# Mutating a nanobody against a YafQ family toxin

A phenylalanine stands out from a helix of the target, its aromatic ring flanked by leucines and charged side chains. The target is a YafQ family toxin from a type II toxin-antitoxin system of Bacteroidales, and the binder is a nanobody. All structures and outcomes here are model predictions, not experimental results.

Target sequence: MKTLKITTQFKKDLKRYKNRTKVIEKLEFILGLLQNELPIPEENKPHPLTGNYRGHMECHVENDTLLIWWDKESDIIKLVRFGTHSELF

Starting nanobody: QWQLVESGGGLVQAGGSLRLSCTASGRVRSFIFMGWYRQTAGNEREWVAYITSDGKQTYADSVKGRFTISRDNAKNTVYLQMNSLKPEDTAVYYCAAQARFKSPFDTDKRPVSWGQGTPVTVSS

Folding the sequences together gives this model.
């Protein structure tokens, strides 16, 4: 079971969504899976990123929102970004 | 704190059907998801299906079209309807649930709760 760590930017990203109850519920679902090392469903399309976020992982959370995380440190899932494609790229 | 109790496993011939149940007992206020996993001897636990608090269903590719997950909120029960069963579906089936975080900023560790498992045997 892994420790979730959040970045300052992730906190800022997440504040934009604090009243989006459905989005937050889906995010919490994905975070629970990551922390417990359980598979993310194929429909959330988990995949590694290229370019600026090379080596990071991304998945779709709800509608067009995306979660970007780093899982290459032992026992840690670092939550890096959360938002729409246009907000993050 | 809550506990999960599975039932409905058993022996069935290939092509048959079974319906598994998982009832949450105790104080069940909210969960992020409930789901089913299965395990054969000597192997890691394999994901089968999830259902989220808003009723969204998702399935592993190996069971799509044959298995259906559903829930009855009044009974705090999740079901797995397993149709067109194959010998490869033989496993111990576990119910799992994840309690809701207090907020999206909550980084506390919260393990998934597991049932004790219900064995399913599919004979050829």
């Amino acid at each position: 079971m892994k420790t979730l760590k959040i970045t300052t930017q992730f906190k800022k990203d997440l504040k934009r969504y604090k009243n989006r109850t459905k989005v937050i519920e889906k995010l919490e679902f994905i975070l629970g899976l990551l922390q417990n090392e359980l598979p993310i469903p194929e429909e959330n399309k988990p995949h590694p990123l290229t370019g600026n976020y090379r080596g990071h992982m991304e998945c779709h959370v709800e509608n067009d929102t995306l979660l970007i995380w780093w899982d290459k440190e032992s026992d840690i899932i670092k939550l890096v970004r959360f938002g729409t494609h246009s907000e993050l790229f | 704190q809550w506990q999960l109790v599975e039932s409905g496993g058993g022996l069935v011939q290939a092509g048959g059907s079974l319906r598994l149940s998982c009832t949450a007992s105790g104080r069940v206020r909210s969960f992020i998801f409930m789901g089913w996993y299965r395990q054969t001897a000597g192997n890691e636990r394999e994901w089968v299906a999830y259902i989220t608090s808003d009723g969204k269903q998702t399935y592993a590719d190996s069971v799509k079209g044959r298995f259906t997950i559903s829930r009855d909120n009044a009974k705090n029960t999740v079901y797995l309807q397993m149709n067109s069963l194959k010998p490869e579906d033989t496993a111990v089936y576990y119910c799992a649930a994840q309690a809701r975080f207090k907020s999206p900023f909550d980084t506390d560790k919260r393990p998934v709760s597991w049932g004790q498992g219900t064995p399913v045997t599919v004979s050829s």

Numbering runs sequentially along each chain, not by an antibody scheme. That phenylalanine, the target's F29, meets CDR1 and CDR2, while CDR3 reaches across the helix toward the target's N-terminal strand. All mutations are in the binder, and they are carried forward only when the mutant beats the best design so far, initially the starting nanobody.

## F33L, Y50K and R110S

F33 and Y50 lie against the target's F29 and L33, and R110 makes backbone hydrogen bonds to target Q35 and N36. The predicted effect on affinity is severely detrimental. No reliable pose emerges, but stripping aromatic rings from a hydrophobic patch is plausibly costly.

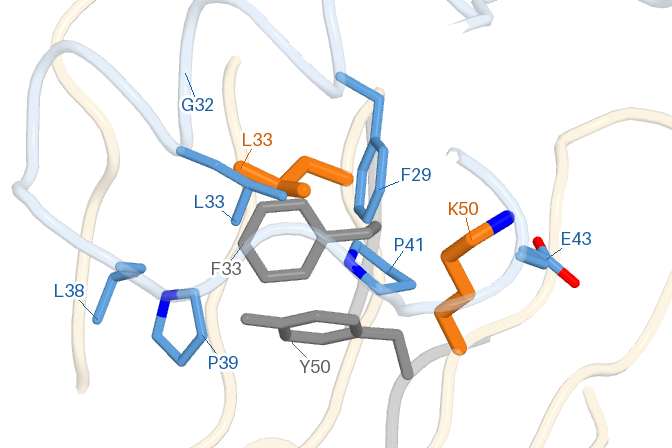
Y50K and F33L near target F29, L33 and P39, with old side chains gray, new ones orange and target residues blue. Throughout, dashed lines are the polar contacts of just the one model drawn; the text goes by what most predictions agree on, which may be fewer bonds.

## Q98N, F101A and R110Q

Q98 and R110 hydrogen-bond to the target's N36, and F101 rests on target E28, L31 and G32. In the model, these mutations seem to diminish affinity. The mutant's placement is uncertain, which leaves the cause open.

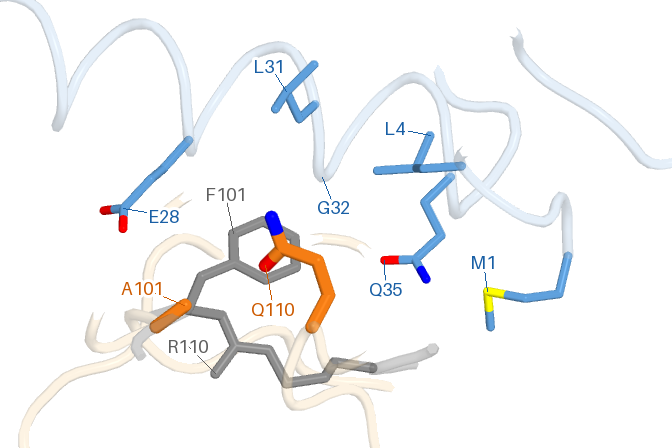
F101A and R110Q beside target E28, L31 and Q35.

## Y50K, R100N and P104F

Y50 hydrogen-bonds to the target's P39 backbone, R100 pairs with target E25, and P104 touches target L14 and I24. Predicted binding trails far behind that of the best design so far. The new contacts are unclear, though burying lysine's charge among hydrophobic residues could contribute.

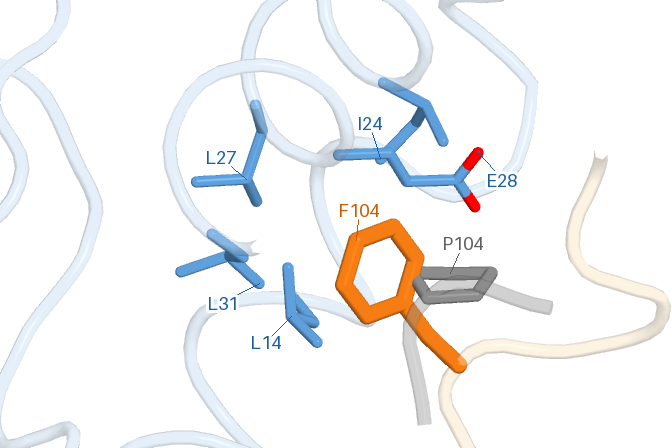
P104F among target L14, I24 and E28.

## K102E, F105E and D108A

K102 has no stable contact, F105 leans on the target's K11 and L14, and D108 grazes target Q35. Should these mutations be adopted, the target is expected to be held more weakly. No pose is trustworthy, but glutamate is probably a poor substitute for a ring lying against leucine.

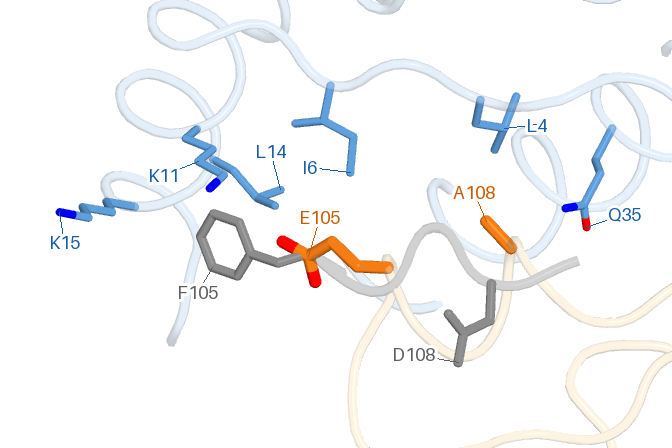
F105E and D108A near target K11, L14 and Q35.

## R100G, D108A and R110P

R100 forms a salt bridge with the target's E25, while D108 brushes target Q35 and R110 bonds to it. Set against the best design so far, computed affinity comes out far behind. The geometry is unresolved. Glycine loosens a backbone and proline removes its amide hydrogen, so CDR3 may lose its shape.

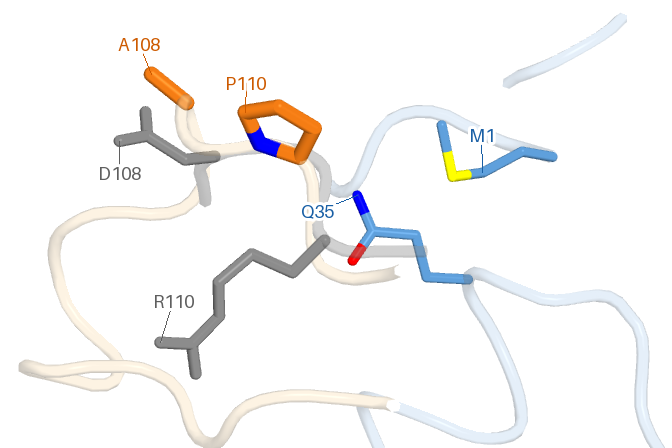
R110P and D108A beside target M1 and Q35.

## F33W, Q98T and P111M

F33 covers the target's F29 and L33, Q98 bonds to target N36, and P111 touches target M1. If you make these mutations, predicted binding goes down. W33 packs against target N36 and L38 instead, T98 loses the hydrogen bond, and M111 finds no lasting partner. Tryptophan may be too large for the original niche.

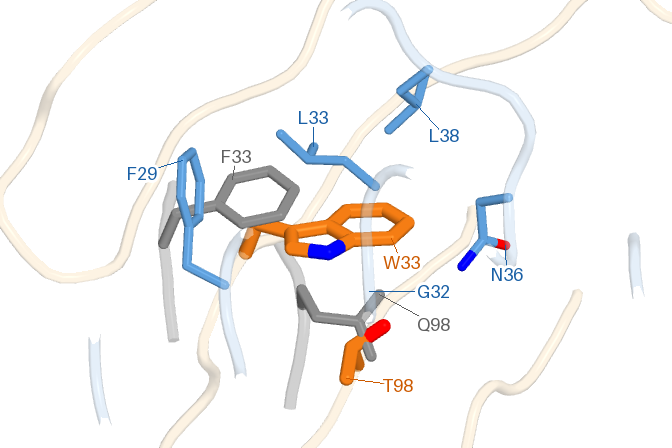
F33W and Q98T around target F29, N36 and L38.

## F33R, T107N and R110K

F33 sits on the target's helix, T107 on target L4 and I6, and R110 by target Q35 and N36. The computed effect on affinity is strongly detrimental. Without a dependable pose, one can only infer that greater polarity at 33 and 107 suits their hydrophobic partners badly.

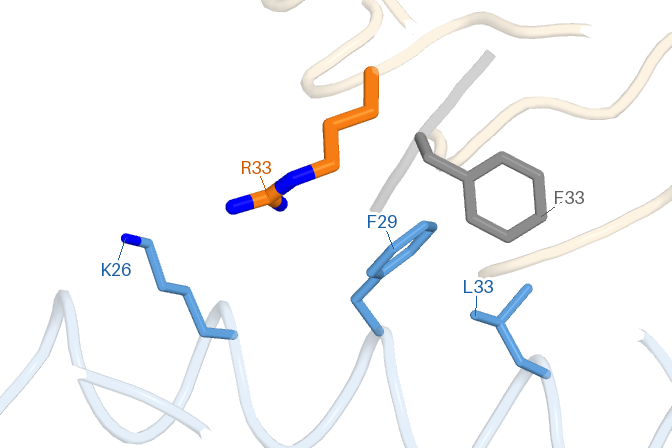
F33R near target K26, F29 and L33.

## F33P, F105N and K109T

F33 contacts the target's F29 and L33, F105 its K11 and L14, and K109 its M1 and T3. These mutations seem to diminish modelled affinity sharply. The model cannot place this mutant firmly, perhaps because separate hydrophobic patches lose their rings together.

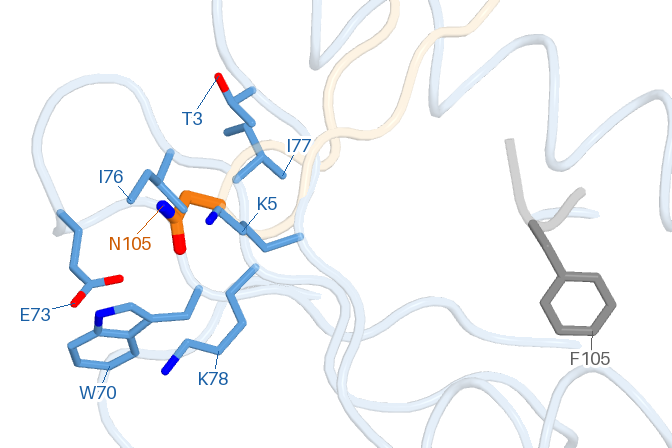
F105N, with the mutant laid onto the earlier design's pose and target T3, K5 and W70 drawn.

## T58N, R110N and P111K

T58 rests on the target's P41, R110 bonds to its Q35 and N36, and P111 meets its M1. Predicted binding falls short of the best design so far. N58 only skims target P41, N110 keeps just the bond to target Q35, and K111 makes no steady contact. These small losses may add up.

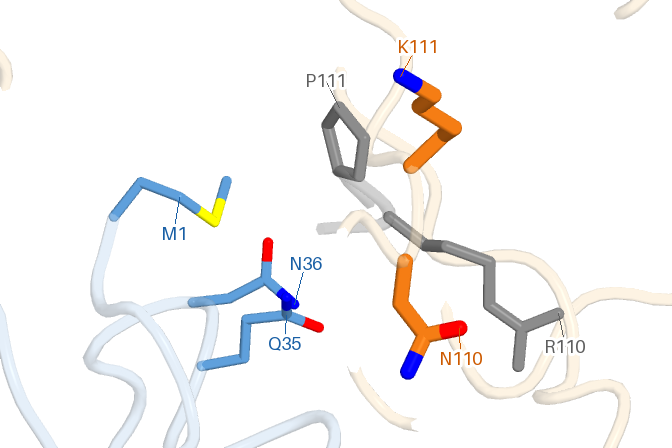
R110N and P111K beside target M1, Q35 and N36.

## Q57L, F105A and K109R

Q57 has no regular partner, F105 covers the target's K11 and L14, and K109 lies along target M1 and T3. Should these mutations be adopted, the model expects a weaker hold. The pose is doubtful, but alanine probably cannot cover the surface that phenylalanine does.

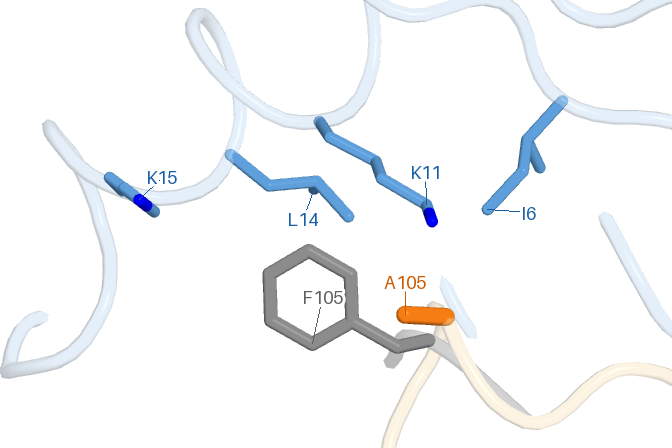
F105A facing target I6, K11 and L14.

## Y50I, T52W and P111F

Y50 and T52 both touch the target's F29, and P111 touches target M1. The mutant's predicted affinity comes out behind the best design so far. No clear arrangement emerges. Isoleucine lacks tyrosine's ring and hydroxyl, and tryptophan might crowd target F29.

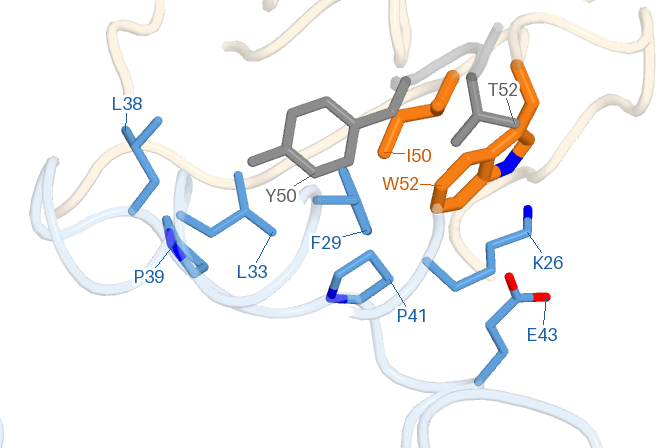
Y50I and T52W around target F29, L33 and P39.

## T58G, F105E and D108A

T58 meets the target's P41, F105 its K11 and L14, and D108 just reaches its Q35. Make these mutations and computed binding goes down. Contacts cannot be assigned, although another setback on replacing F105 suggests that its ring matters.

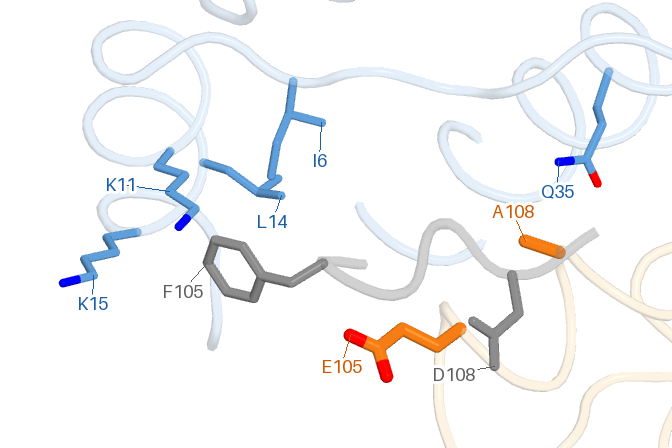
F105E and D108A near target K11, L14 and Q35, with the mutant laid onto the earlier design's pose.

## F101K, T107F and R110T

F101 lies on the target's E28, L31 and G32, T107 on its L4 and I6, and R110 bonds to its Q35 and N36. The expected effect on affinity is detrimental. K101 trades packing for a backbone hydrogen bond to target E28, F107 reaches target I6, L14 and L31, and T110 preserves the backbone bonds. The new ring may compete with binder P104, which loses target L14.

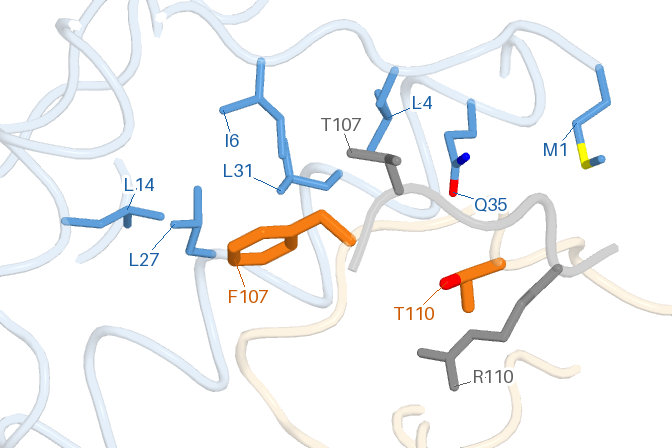
T107F and R110T among target I6, L14, L31 and Q35.

## Y50L, R100T and P111L

Y50 spans the target's F29, L33 and P41, R100 pairs with target E25, and P111 touches target M1. These mutations seem to cut predicted affinity greatly. The complex is poorly defined, but hydrophobicity alone may not replace tyrosine, which also hydrogen-bonds.

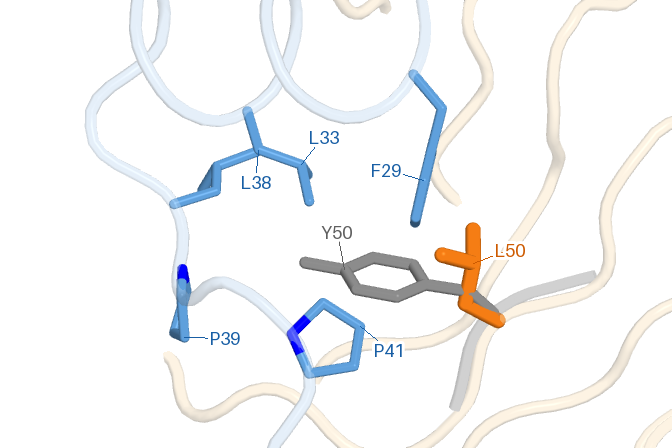
Y50L near target F29, L33 and P39, with the mutant laid onto the earlier design's pose.

## T52E, D54Q and R100Y

T52 touches the target's F29, while D54 and R100 form salt bridges with target K26 and E25, respectively. Modelled binding trails that of the best design so far. E52 still packs against target F29, but Q54 disengages and Y100 only grazes target E25 and E28. Losing the charge pairs is a likely reason.

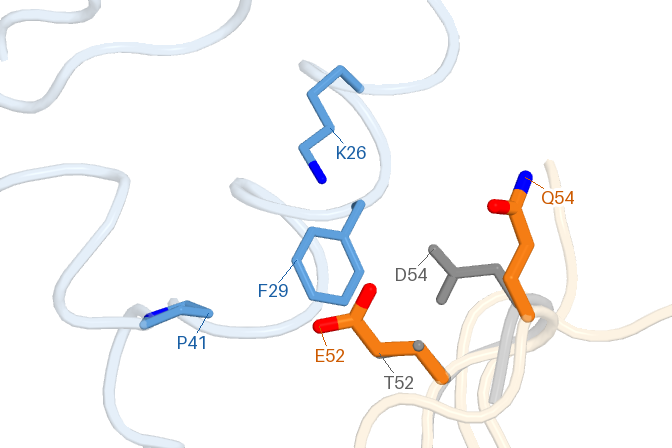
T52E and D54Q near target K26 and F29, with the old binder laid onto the new pose.

## T52S, P104L and D108G

T52 contacts the target's F29, P104 its L14 and I24, and D108 scarcely reaches its Q35. Should these mutations be adopted, the target is predicted to be held much more tightly. All three are carried forward.

S52 retains target F29, L104 adds target E28 to proline's contacts, and G108 forms a backbone-to-backbone hydrogen bond with target L4. Leucine may fill the hydrophobic surface better, while glycine may let the loop bend toward the strand. Because the mutations arrive together, none can take sole credit.

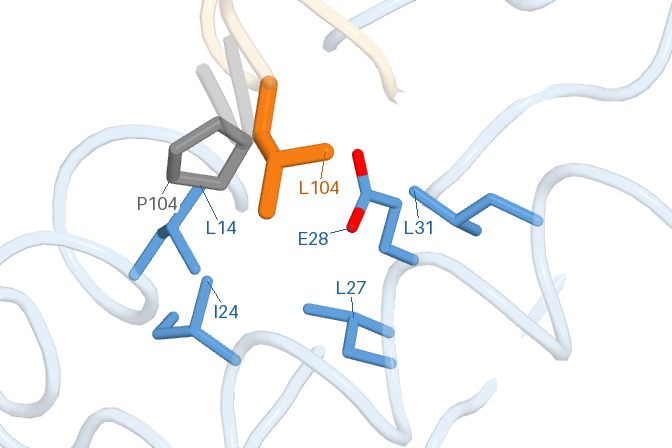
P104L among target L14, I24 and E28.

## K56V, F101A and V112P

K56 pairs with the target's E43 but sits near its like-charged K26. F101 lies on target L4, E28, L31 and G32, and V112 skims target M1, Q35 and N36. Against the best design so far, predicted affinity comes out ahead, and these mutations are kept too.

V56 packs against target P41, A101 has no steady contact, and P112 stays peripheral. Elsewhere, binder F105 gains target I6 and binder T107 bonds to the target's L4 backbone. Relieved repulsion and a resettled loop may outweigh the lost ring and salt bridge.

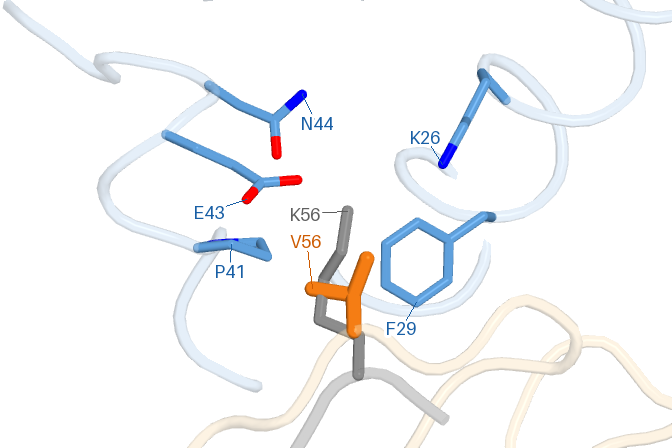
K56V near target K26, P41 and E43.

## F33V, L104Y and K109N

F33 now spreads from the target's F29 to its L38, and L104 covers target L14, I24 and E28. K109 touches target M1 and pairs with target D75. If you make these mutations, predicted binding drops steeply. V33 loses contact and Y104 keeps only target I24, while N109 exchanges its salt bridge for hydrogen bonds to target L4 and Q35. Valine is probably too short, and tyrosine may be too bulky.

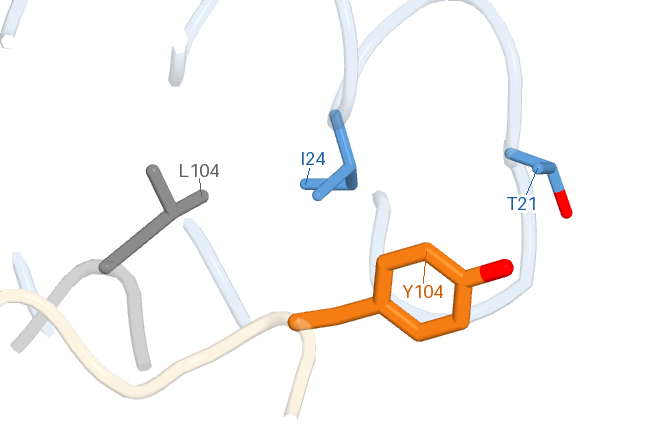
L104Y beside target T21 and I24, with the old binder laid onto the new pose.

## Q98H, T107L and K109F

Q98 bonds to the target's N36, T107 lies along its L4 and I6, and K109 engages its M1 and D75. Essentially no effect on affinity is expected, so the best design so far stands. H98 keeps the hydrogen bond and adds packing on target N36. L107 and F109 preserve packing but give up the backbone bond and salt bridge, respectively. Gains and losses may cancel.

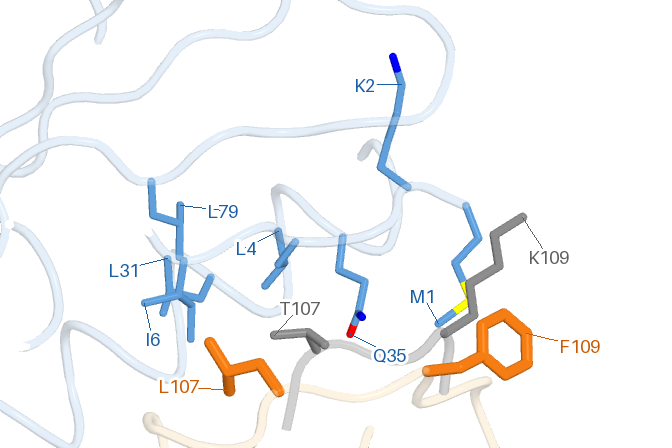
T107L and K109F near target M1, L4 and I6.

## The final design

The best design overall carries T52S, K56V, F101A, P104L, D108G and V112P. It is predicted to bind far better than the starting nanobody, through a confidently modelled interface.

Final sequence: QWQLVESGGGLVQAGGSLRLSCTASGRVRSFIFMGWYRQTAGNEREWVAYISSDGVQTYADSVKGRFTISRDNAKNTVYLQMNSLKPEDTAVYYCAAQARAKSLFDTGKRPPSWGQGTPVTVSS

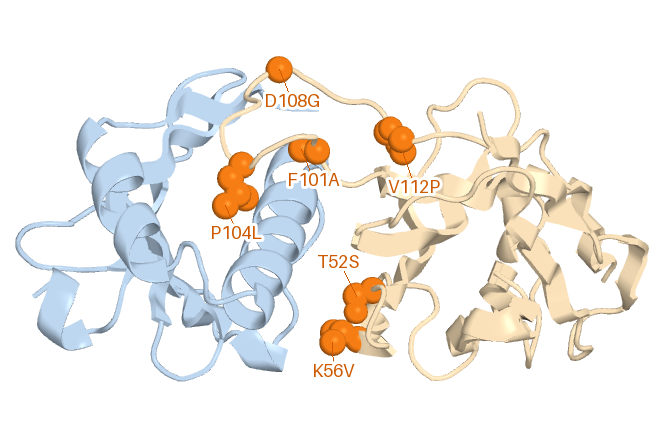
The final complex, with the target pale blue, the binder pale orange and side chains that differ from the start as orange spheres.

## What this target wants from a binder

The predictions favor aromatic side chains against the target's F29, L33 and L38: phenylalanine at binder position 33, and tyrosine at 50, which also bonds to the target's P39 backbone. Nearby, they favor a small residue at 52, valine at 56, and the charges of D54 and R100, which finally pair with target K26 and E28.

In CDR3, the favored arrangement puts leucine at 104 and phenylalanine at 105 around the target's L14, with glycine at 108 and the loop backbone bonded to target L4. Position 98 appears to need a hydrogen bond to target N36, which glutamine or histidine supplies. The ring at 101 is dispensable in the final setting.

Every mutant combines several mutations, so each preference is an inference. With that caution, the predictions argue against replacing binder F33, Y50 or F105, putting an aromatic ring at 104, or removing the charges at 54 and 100. They also favor leaving R110 and P111 alone, although the final contacts do not explain why.